Oily side chains and hydrogen-bonding groups lie side by side on this face of the ribosomal silencing factor RsfS, here from an unclassified Elusimicrobiota bacterium. A binder has to cover aliphatic and aromatic residues on strands and helices without burying their polar neighbours unpartnered. The binder was a 116-residue nanobody, numbered sequentially along its chain, as was the target. None of these nanobodies was made or assayed, so every structure and every effect on binding is a prediction.

Target sequence: MENTTKKIAPITLAKEAARLFWGKKGKKIVVLNVHKLTTIADYIVIGTVESSVQMATVYDFIAAHFKQKGCFQIERQQTKVEQSPNWRIMDYGSVIVNIMTQPTREFYSLEKIWHKARKLTFR

Starting nanobody: QVQLVESGGGLVQPRGSLRLSCAASGFTISNAVISWYRQAPGKEREMVSTIIILIGWKNYSDSVKGRFTISRDNAKNTVYLHMNSLKPEDTAVYYCNAPNISGDPWGQGTQVTVSS

Predicted structure:
């Protein structure tokens, strides 16, 4: 019997998250290398969704895919809280995924904050 | 259920200081994005400061940069806005908001008045 539980490198996790996002028709998907800019994470993934349905679809698809690989989000919520239809954050430790609607993304301008970060190709 | 409550507003002299509190209930702030907004009479609501608590990232509008500081206390489930060097132009109702929490919750606001 083959056991394929593997440690996934942070860069691979970030690029896979971006590809899954893209596969669910997410827009403006970027992978930012922030390793030299902060100690909190190695990569920030940001992508845009156009509806609450797409938000849930992208979120669930990424979470389910990584669950199959033994990768789980770091638990931080102590009570049940319904997830926002406009901005969701997935915390995988070294990789943080931001799923945002376009108005929310434009308003908060996360990419400007990380303007010194190297953008990675993920396809 | 999910609620944000601002407090700490009041009347203050120019160049004075004030600390506003945004207390959250019904969710923990550890994964939250918390923003402070203000609205002066006859003006549109404008963003003042934002914290993405998970990563410790903080942003300030140009009008308050260098004078205001945003911080958090996870144990008290509260975000603070420390306002220094206050000007009459800072007079407004201040609101906090959690844009990544369902329902896009807003507080009811706290009045800050800087007398001229």
């Amino acid at each position: 019997m083959e056991n394929t539980t593997k440690k996934i490198a942070p860069i691979t996790l970030a690029k896979e998250a971006a590809r899954l996002f893209w596969g669910k028709k997410g827009k403006k998907i970027v992978v930012l290398n922030v390793h030299k800019l902060t100690t909190i994470a190695d990569y920030i993934v940001i992508g845009t969704v156009e509806s609450s349905v797409q938000m849930a679809t992208v979120y669930d698809f990424i979470a389910a895919h990584f669950k199959q690989k033994g990768c789980f989000q770091i638990e931080r919520q102590q009570t049940k809280v319904e997830q926002s239809p406009n901005w969701r954050i997935m915390d995988y430790g070294s990789v943080i995924v931001n799923i945002m609607t376009q108005p929310t993304r434009e308003f908060y301008s996360l990419e400007k904050i990380w303007h010194k970060a190297r953008k990675l190709t993920f396809r | 259920q999910v609620q944000l409550v601002e407090s700490g507003g009041g009347l203050v002299q120019p160049r004075g200081s004030l600390r506003l509190s945004c207390a959250a209930s019904g969710f923990t702030i550890s994964n939250a994005v918390i923003s402070w907004y203000r609205q002066a009479p006859g003006k549109e609501r404008e963003m003042v400061s934002t914290i993405i608590i998970l990563i410790g990232w903080k942003n300030y509008s140009d009008s308050v940069k260098g004078r205001f500081t945003i911080s958090r206390d996870n144990a008290k489930n509260t975000v603070y806005l420390h306002m220094n060097s206050l000007k009459p132009e800072d007079t407004a109702v201040y609101y906090c908001n959690a844009p990544n929490i369902s329902g896009d919750p807003w507080g009811q606001g706290t009045q800050v008045t800087v007398s001229s």

In the starting model, CDR1 lay along the target's R76 to V81 stretch, and CDR2 reached the target's I40, I96 and I113. CDR3 met the target's E82, S84 and W87, while framework residues Y37 and M47 rested on the target's F107.

The first step, N100→L/I101→V in CDR3, was predicted to diminish binding sharply. The binder's N100 had rested against the target's W87, and I101 had only grazed the target's V81, E82 and S84. The variant could not be placed reliably on the target, so contacts cannot explain the loss. Both substitutions were discarded.

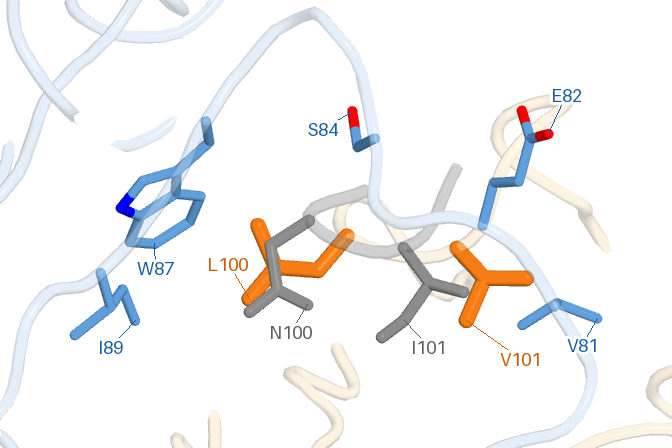
N100→L/I101→V near the target's V81, E82, S84 and W87, with old side chains in gray, new ones in orange and target residues in blue. Throughout, dashed lines are the polar contacts of just the one model drawn; some don't hold up in repeat predictions, and the text doesn't count them.

I55→Y in CDR2 gave a better predicted binder and became the best design so far. The isoleucine had touched the target's I40 and I96. Tyrosine kept these contacts, reached the target's I44 and W114, and hydrogen-bonded to its N98. A long aromatic side chain with a polar tip probably suited this hydrophobic patch, which has an amide within it.

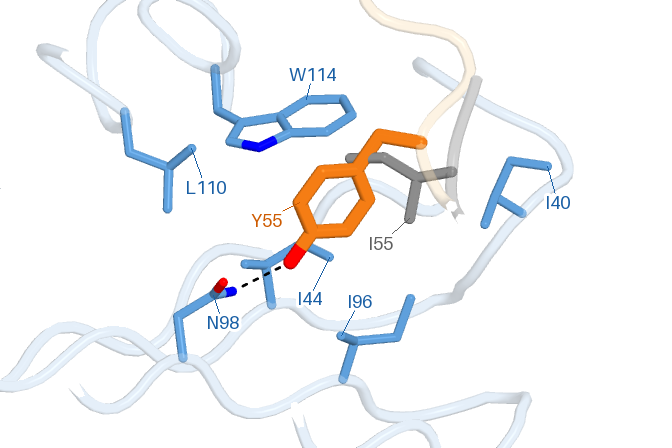
I55→Y with the target's I40, I44, I96, N98 and W114.

Y55→F/W57→A, both in CDR2, scored below the best design so far and was dropped. Phenylalanine still lay against the target's I44, I96 and W114, but lost I40 and had no hydroxyl to offer N98. Alanine still touched the target's I113, though with much less side chain than tryptophan. Either the missing hydrogen bond or the reduced bulk could have been responsible.

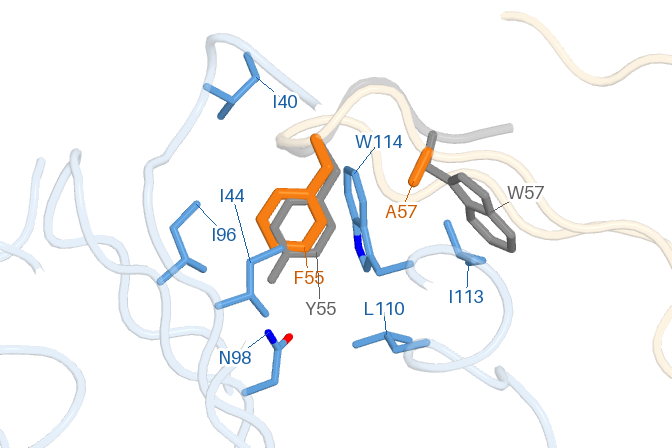
Y55→F/W57→A with the target's I44, I96, N98, I113 and W114.

The next step, N31→A/L54→M, produced a poorer predicted binder and was not kept. Position 31 in CDR1 made only glancing contact before and after. In CDR2, methionine retained the leucine's contacts with the target's D91 and I96 and added I89. The contacts do not account for the decline, although a more flexible side chain may cost more to hold in place.

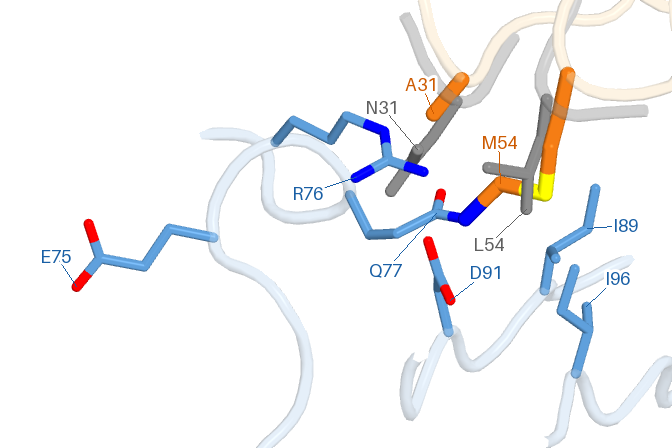
N31→A/L54→M with the target's R76, I89, D91 and I96.

P99→Y in CDR3 was predicted to be tolerated, with about the same result as before. Proline had sat against the target's W87 and Y108, with a backbone hydrogen bond to S84. Tyrosine kept Y108 but exchanged the others for the target's N86 and T104, hydrogen-bonding to the latter. Meanwhile the binder's Y37 lost its hold on the target's F107 and Y108. Gains and losses apparently cancelled, and proline stayed.

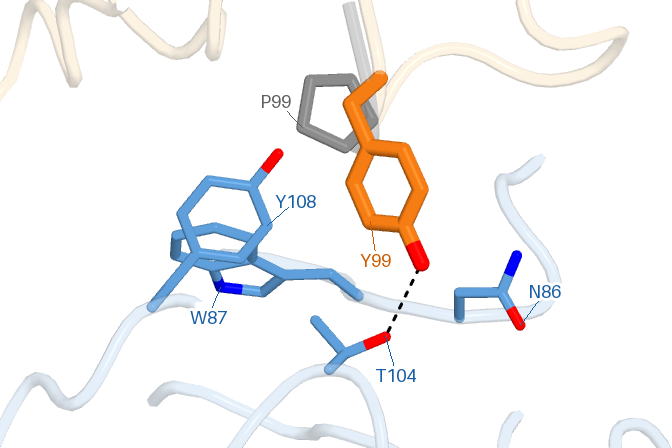
P99→Y with the target's N86, W87, T104 and Y108.

F27→Y/N31→D in CDR1 was predicted to diminish binding and was set aside. The ring at 27 went from brushing the target's V81 to brushing its Q78. Aspartate at 31 made closer contact than asparagine had, lying against the target's R76 and hydrogen-bonding to the backbone of Q78. These gains do not explain the result, though stripping water from a charged group can cost more than its new contacts return.

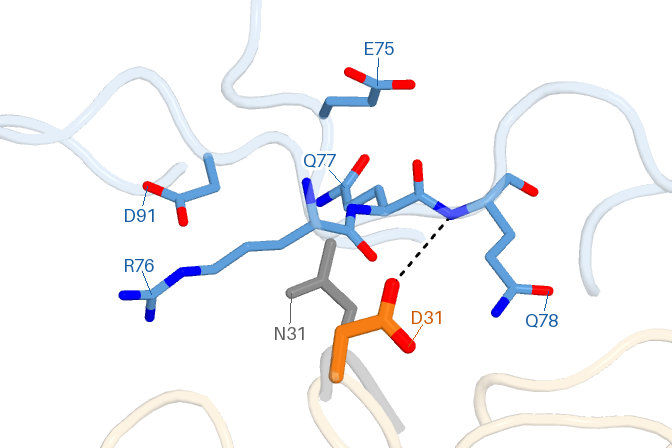
N31→D with the target's E75, R76, Q77 and Q78.

G26→M/L54→W scored far below the best design so far and was abandoned. G26 in CDR1 had been only loosely in touch with the target's T79 and V81, while L54 had lain against its D91 and I96. Both substitutions added considerable bulk, but modelling gave no dependable complex to show whether either was in the way.

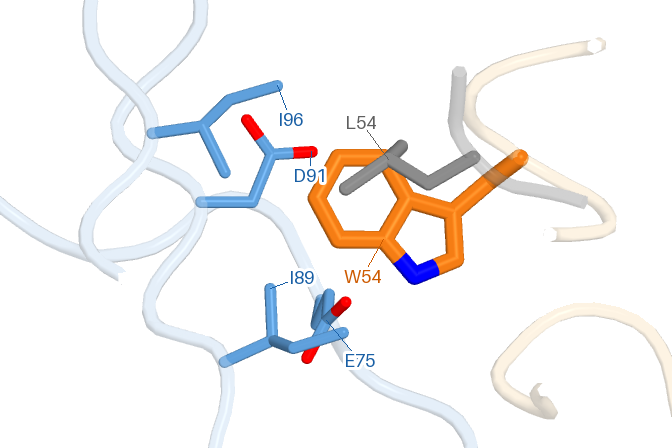
L54→W with the target's E75, I89, D91 and I96.

G56→R/W57→Y in CDR2 was predicted to boost binding, and both substitutions were carried forward. Glycine had made no lasting contact, whereas arginine hydrogen-bonded to the target's T39 and lay against I40. Its hydrocarbon stem and polar end plausibly matched that pair of loop residues. Tyrosine took over the tryptophan's contact with the target's I113. The binder's Y55 also settled against the target's N98, while Y37 lost its hydrogen bond to the target's Y108. The benefit cannot be assigned to either substitution alone.

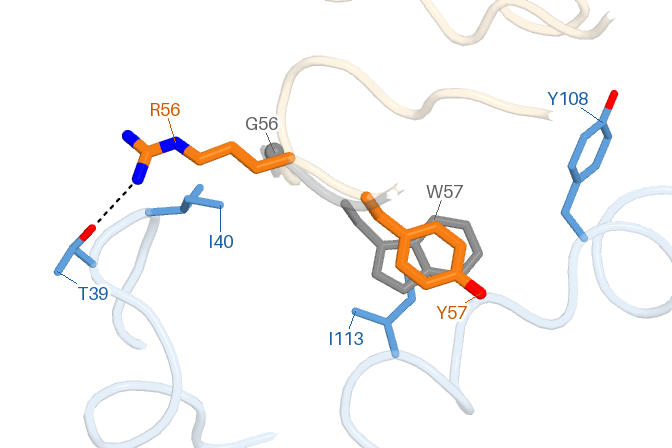
G56→R/W57→Y with the target's T39, I40 and I113.

Y55→V/D104→N was predicted to be highly damaging and was rejected. By this point Y55 had been nestled among the target's I44, I96, N98, L110 and W114, while D104 in CDR3 only skimmed the target's N86. No trustworthy binding position emerged for the variant. Loss of the ring was the likelier cause, but this step could not separate the two changes.

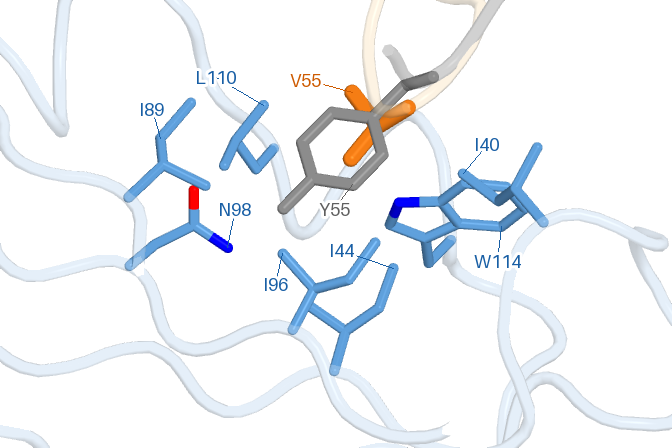
Y55→V with the target's I44, I96, N98, L110 and W114.

The pair Y55→I/I101→Y made a much poorer predicted binder and was also dropped. Isoleucine at 55 touched only the target's I40, giving up the tyrosine's whole patch and its bond to N98. The new CDR3 tyrosine reached the target's V81, but hydrogen bonds from the binder's S35 to the target's Y108 and from R56 to the target's T39 disappeared. An aromatic ring added elsewhere did not appear to make up for the one removed.

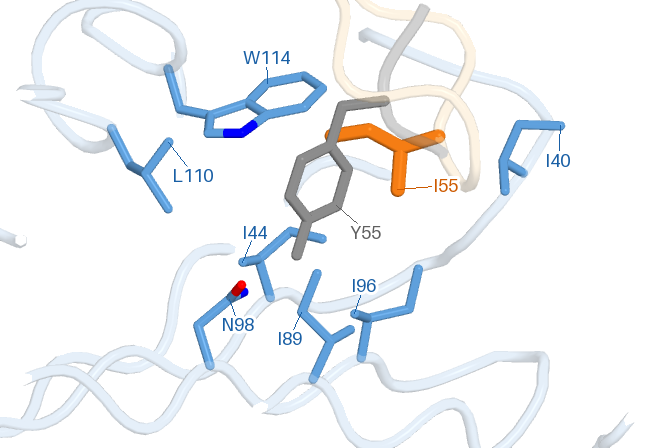
Y55→I with the target's I40, I44, I96, N98 and W114.

N31→D/Y55→I scored far below the best design so far, which stayed unchanged. The binder's N31 had had only a marginal contact to lose, with the target's I89, whereas Y55 had been deeply engaged. The modelled complex was too uncertain to interpret, though the result again fitted a need for the ring at 55.

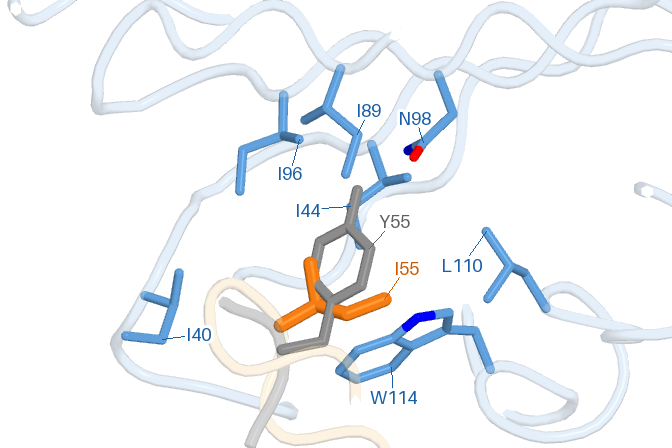
Y55→I with the target's I44, I89, I96, L110 and W114.

I101→A/S102→G in CDR3 was predicted to be advantageous and became the best design so far. Alanine, like the isoleucine, scarcely met the target's S84. Serine had lain against the target's V81, E82 and Q83, while glycine instead formed a backbone-to-backbone hydrogen bond with E82. The binder's D104 also gained a hydrogen bond to the target's N86. Trimming the side chains may have let the two loops fit together better, although neither substitution was tried alone.

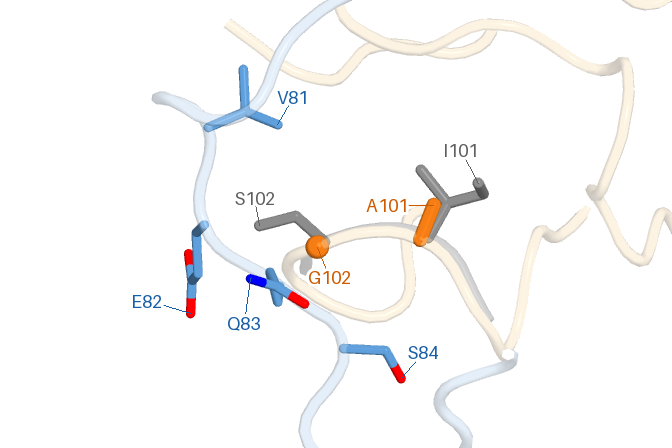
I101→A/S102→G with the target's V81, E82, Q83 and S84.

S30→D/Y55→A was predicted to diminish binding greatly and was not adopted. S30 in CDR1 had hydrogen-bonded to the target's E75. Aspartate, which would tend to repel that glutamate, lost the bond and merely grazed the target's R76. Alanine at 55 kept only the contact with the target's W114. Both changes removed interactions, so both may have contributed.

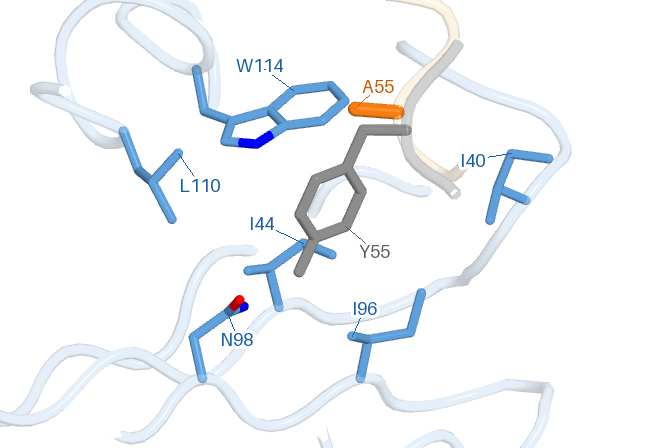
Y55→A with the target's I44, I96, N98, L110 and W114.

L54→W on its own gave a far poorer predicted binder, and leucine was retained. Tryptophan kept the target's I96 and traded D91 for I40 and I89. However, the neighbouring Y55 no longer pressed against the target's I96 and N98, and the binder's S30 lost its bond to the target's E75. The bulky indole seems to have crowded the tyrosine, which may also explain the result with G26→M/L54→W.

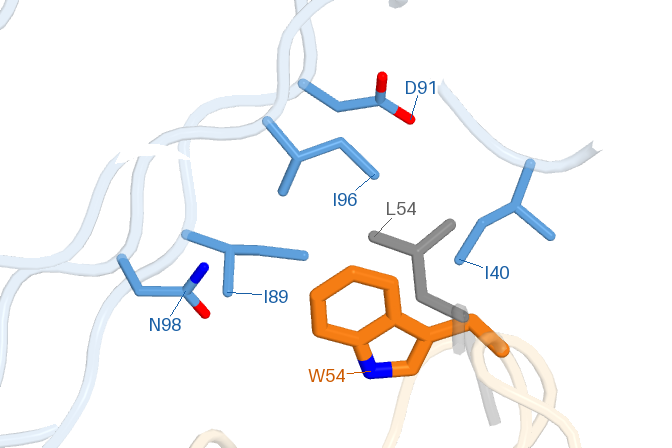
L54→W with the target's I40, I89, D91, I96 and N98.

Y55→V alone was predicted to be severely damaging and was discarded. Of the tyrosine's partners on the target, valine held only W114, and the adjacent R56 lost its hydrogen bond to the target's T39. This substitution was therefore enough to cause a large loss without D104→N. As with isoleucine and alanine, a hydrophobic side chain was probably too short to span the patch, and it could not bond to the target's N98.

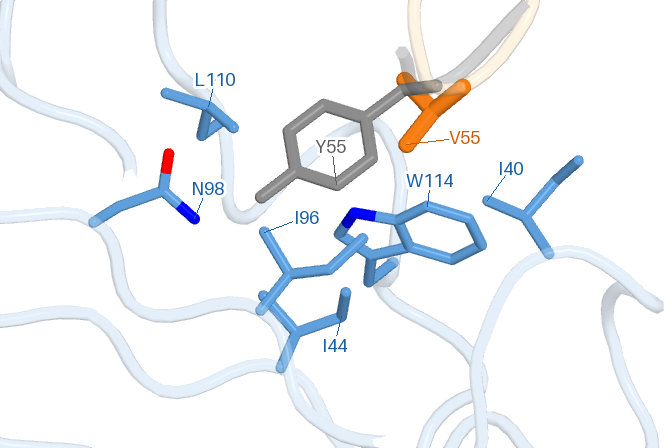
Y55→V with the target's I44, I96, N98, L110 and W114.

R56→Q/Y57→L scored far below the best design so far and was left behind. Glutamine still touched the target's I40 but made no bond to T39. Leucine kept the target's I113 and added W114, while the binder's Y55 slipped off the target's L110 and S30 lost its bond to the target's E75. The shorter reach at 56 or the missing ring at 57 may have unsettled CDR2.

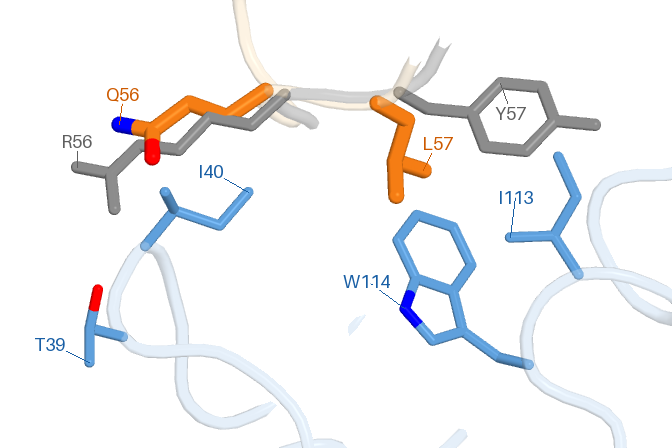
R56→Q/Y57→L with the target's T39, I40, I113 and W114.

D104→S in CDR3 was predicted to be tolerated, scoring about level with the best design so far. Serine preserved the aspartate's hydrogen bond to the target's N86 and added one to S84, while the binder's S30 lost its bond to the target's E75. A negative charge seemed unnecessary here, but with no clear gain, aspartate stayed.

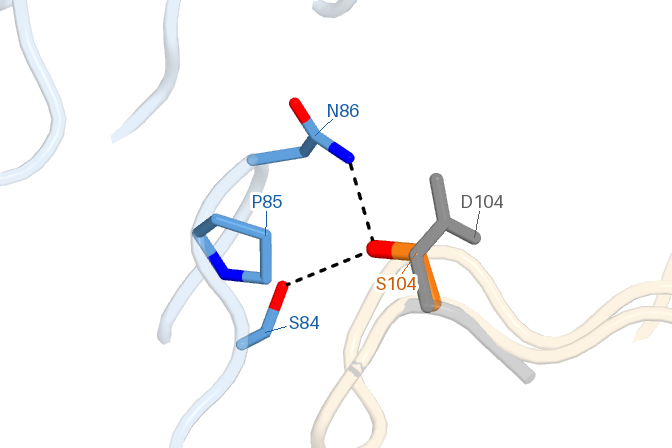
D104→S with the target's S84, P85 and N86.

The best design overall carried I55→Y/G56→R/W57→Y/I101→A/S102→G. It was a far better predicted binder than the starting nanobody, and its interface was modelled with confidence.

Final nanobody: QVQLVESGGGLVQPRGSLRLSCAASGFTISNAVISWYRQAPGKEREMVSTIIILYRYKNYSDSVKGRFTISRDNAKNTVYLHMNSLKPEDTAVYYCNAPNAGGDPWGQGTQVTVSS

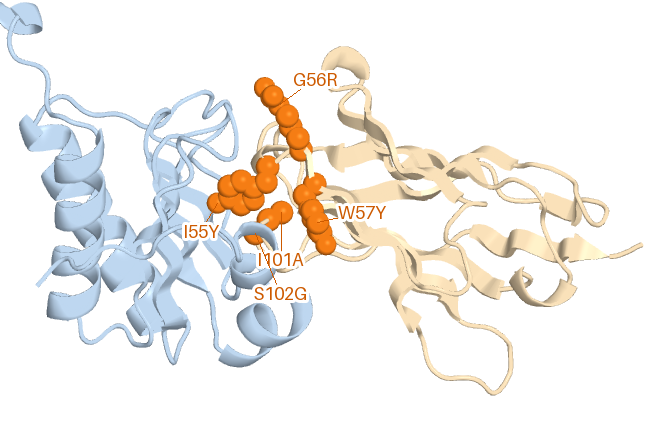
The final complex, with the target in pale blue, the binder in pale orange and side chains that differ from the start as orange spheres.

Above all, the predictions favored tyrosine at binder position 55, with its ring among the target's I44, I96, L110 and W114 and its hydroxyl bonded to N98. Around it they favored leucine at 54, a long hydrogen-bond donor such as arginine at 56 for the target's T39 and I40, and an aromatic at 57 over the target's I113. In CDR3 they favored small residues at 101 and 102, with the backbone bonded to the target's E82, and accepted aspartate or serine at 104 facing the target's N86. The preferences at 56, 57, 101 and 102 came only from paired substitutions.

The rest of the modelled interface relied on the binder's V33, I52, P99 and N100 against the target's W87, on S35 and T50 against its Y108, and on Y37 and M47 against its F107. Of these, only position 99 was varied alone, and it tolerated tyrosine. The predictions argued most strongly against aliphatic side chains at 55 and tryptophan at 54, and gave no support to adding acidic residues in CDR1. New contacts tended not to pay when they came at the expense of Y55's fit.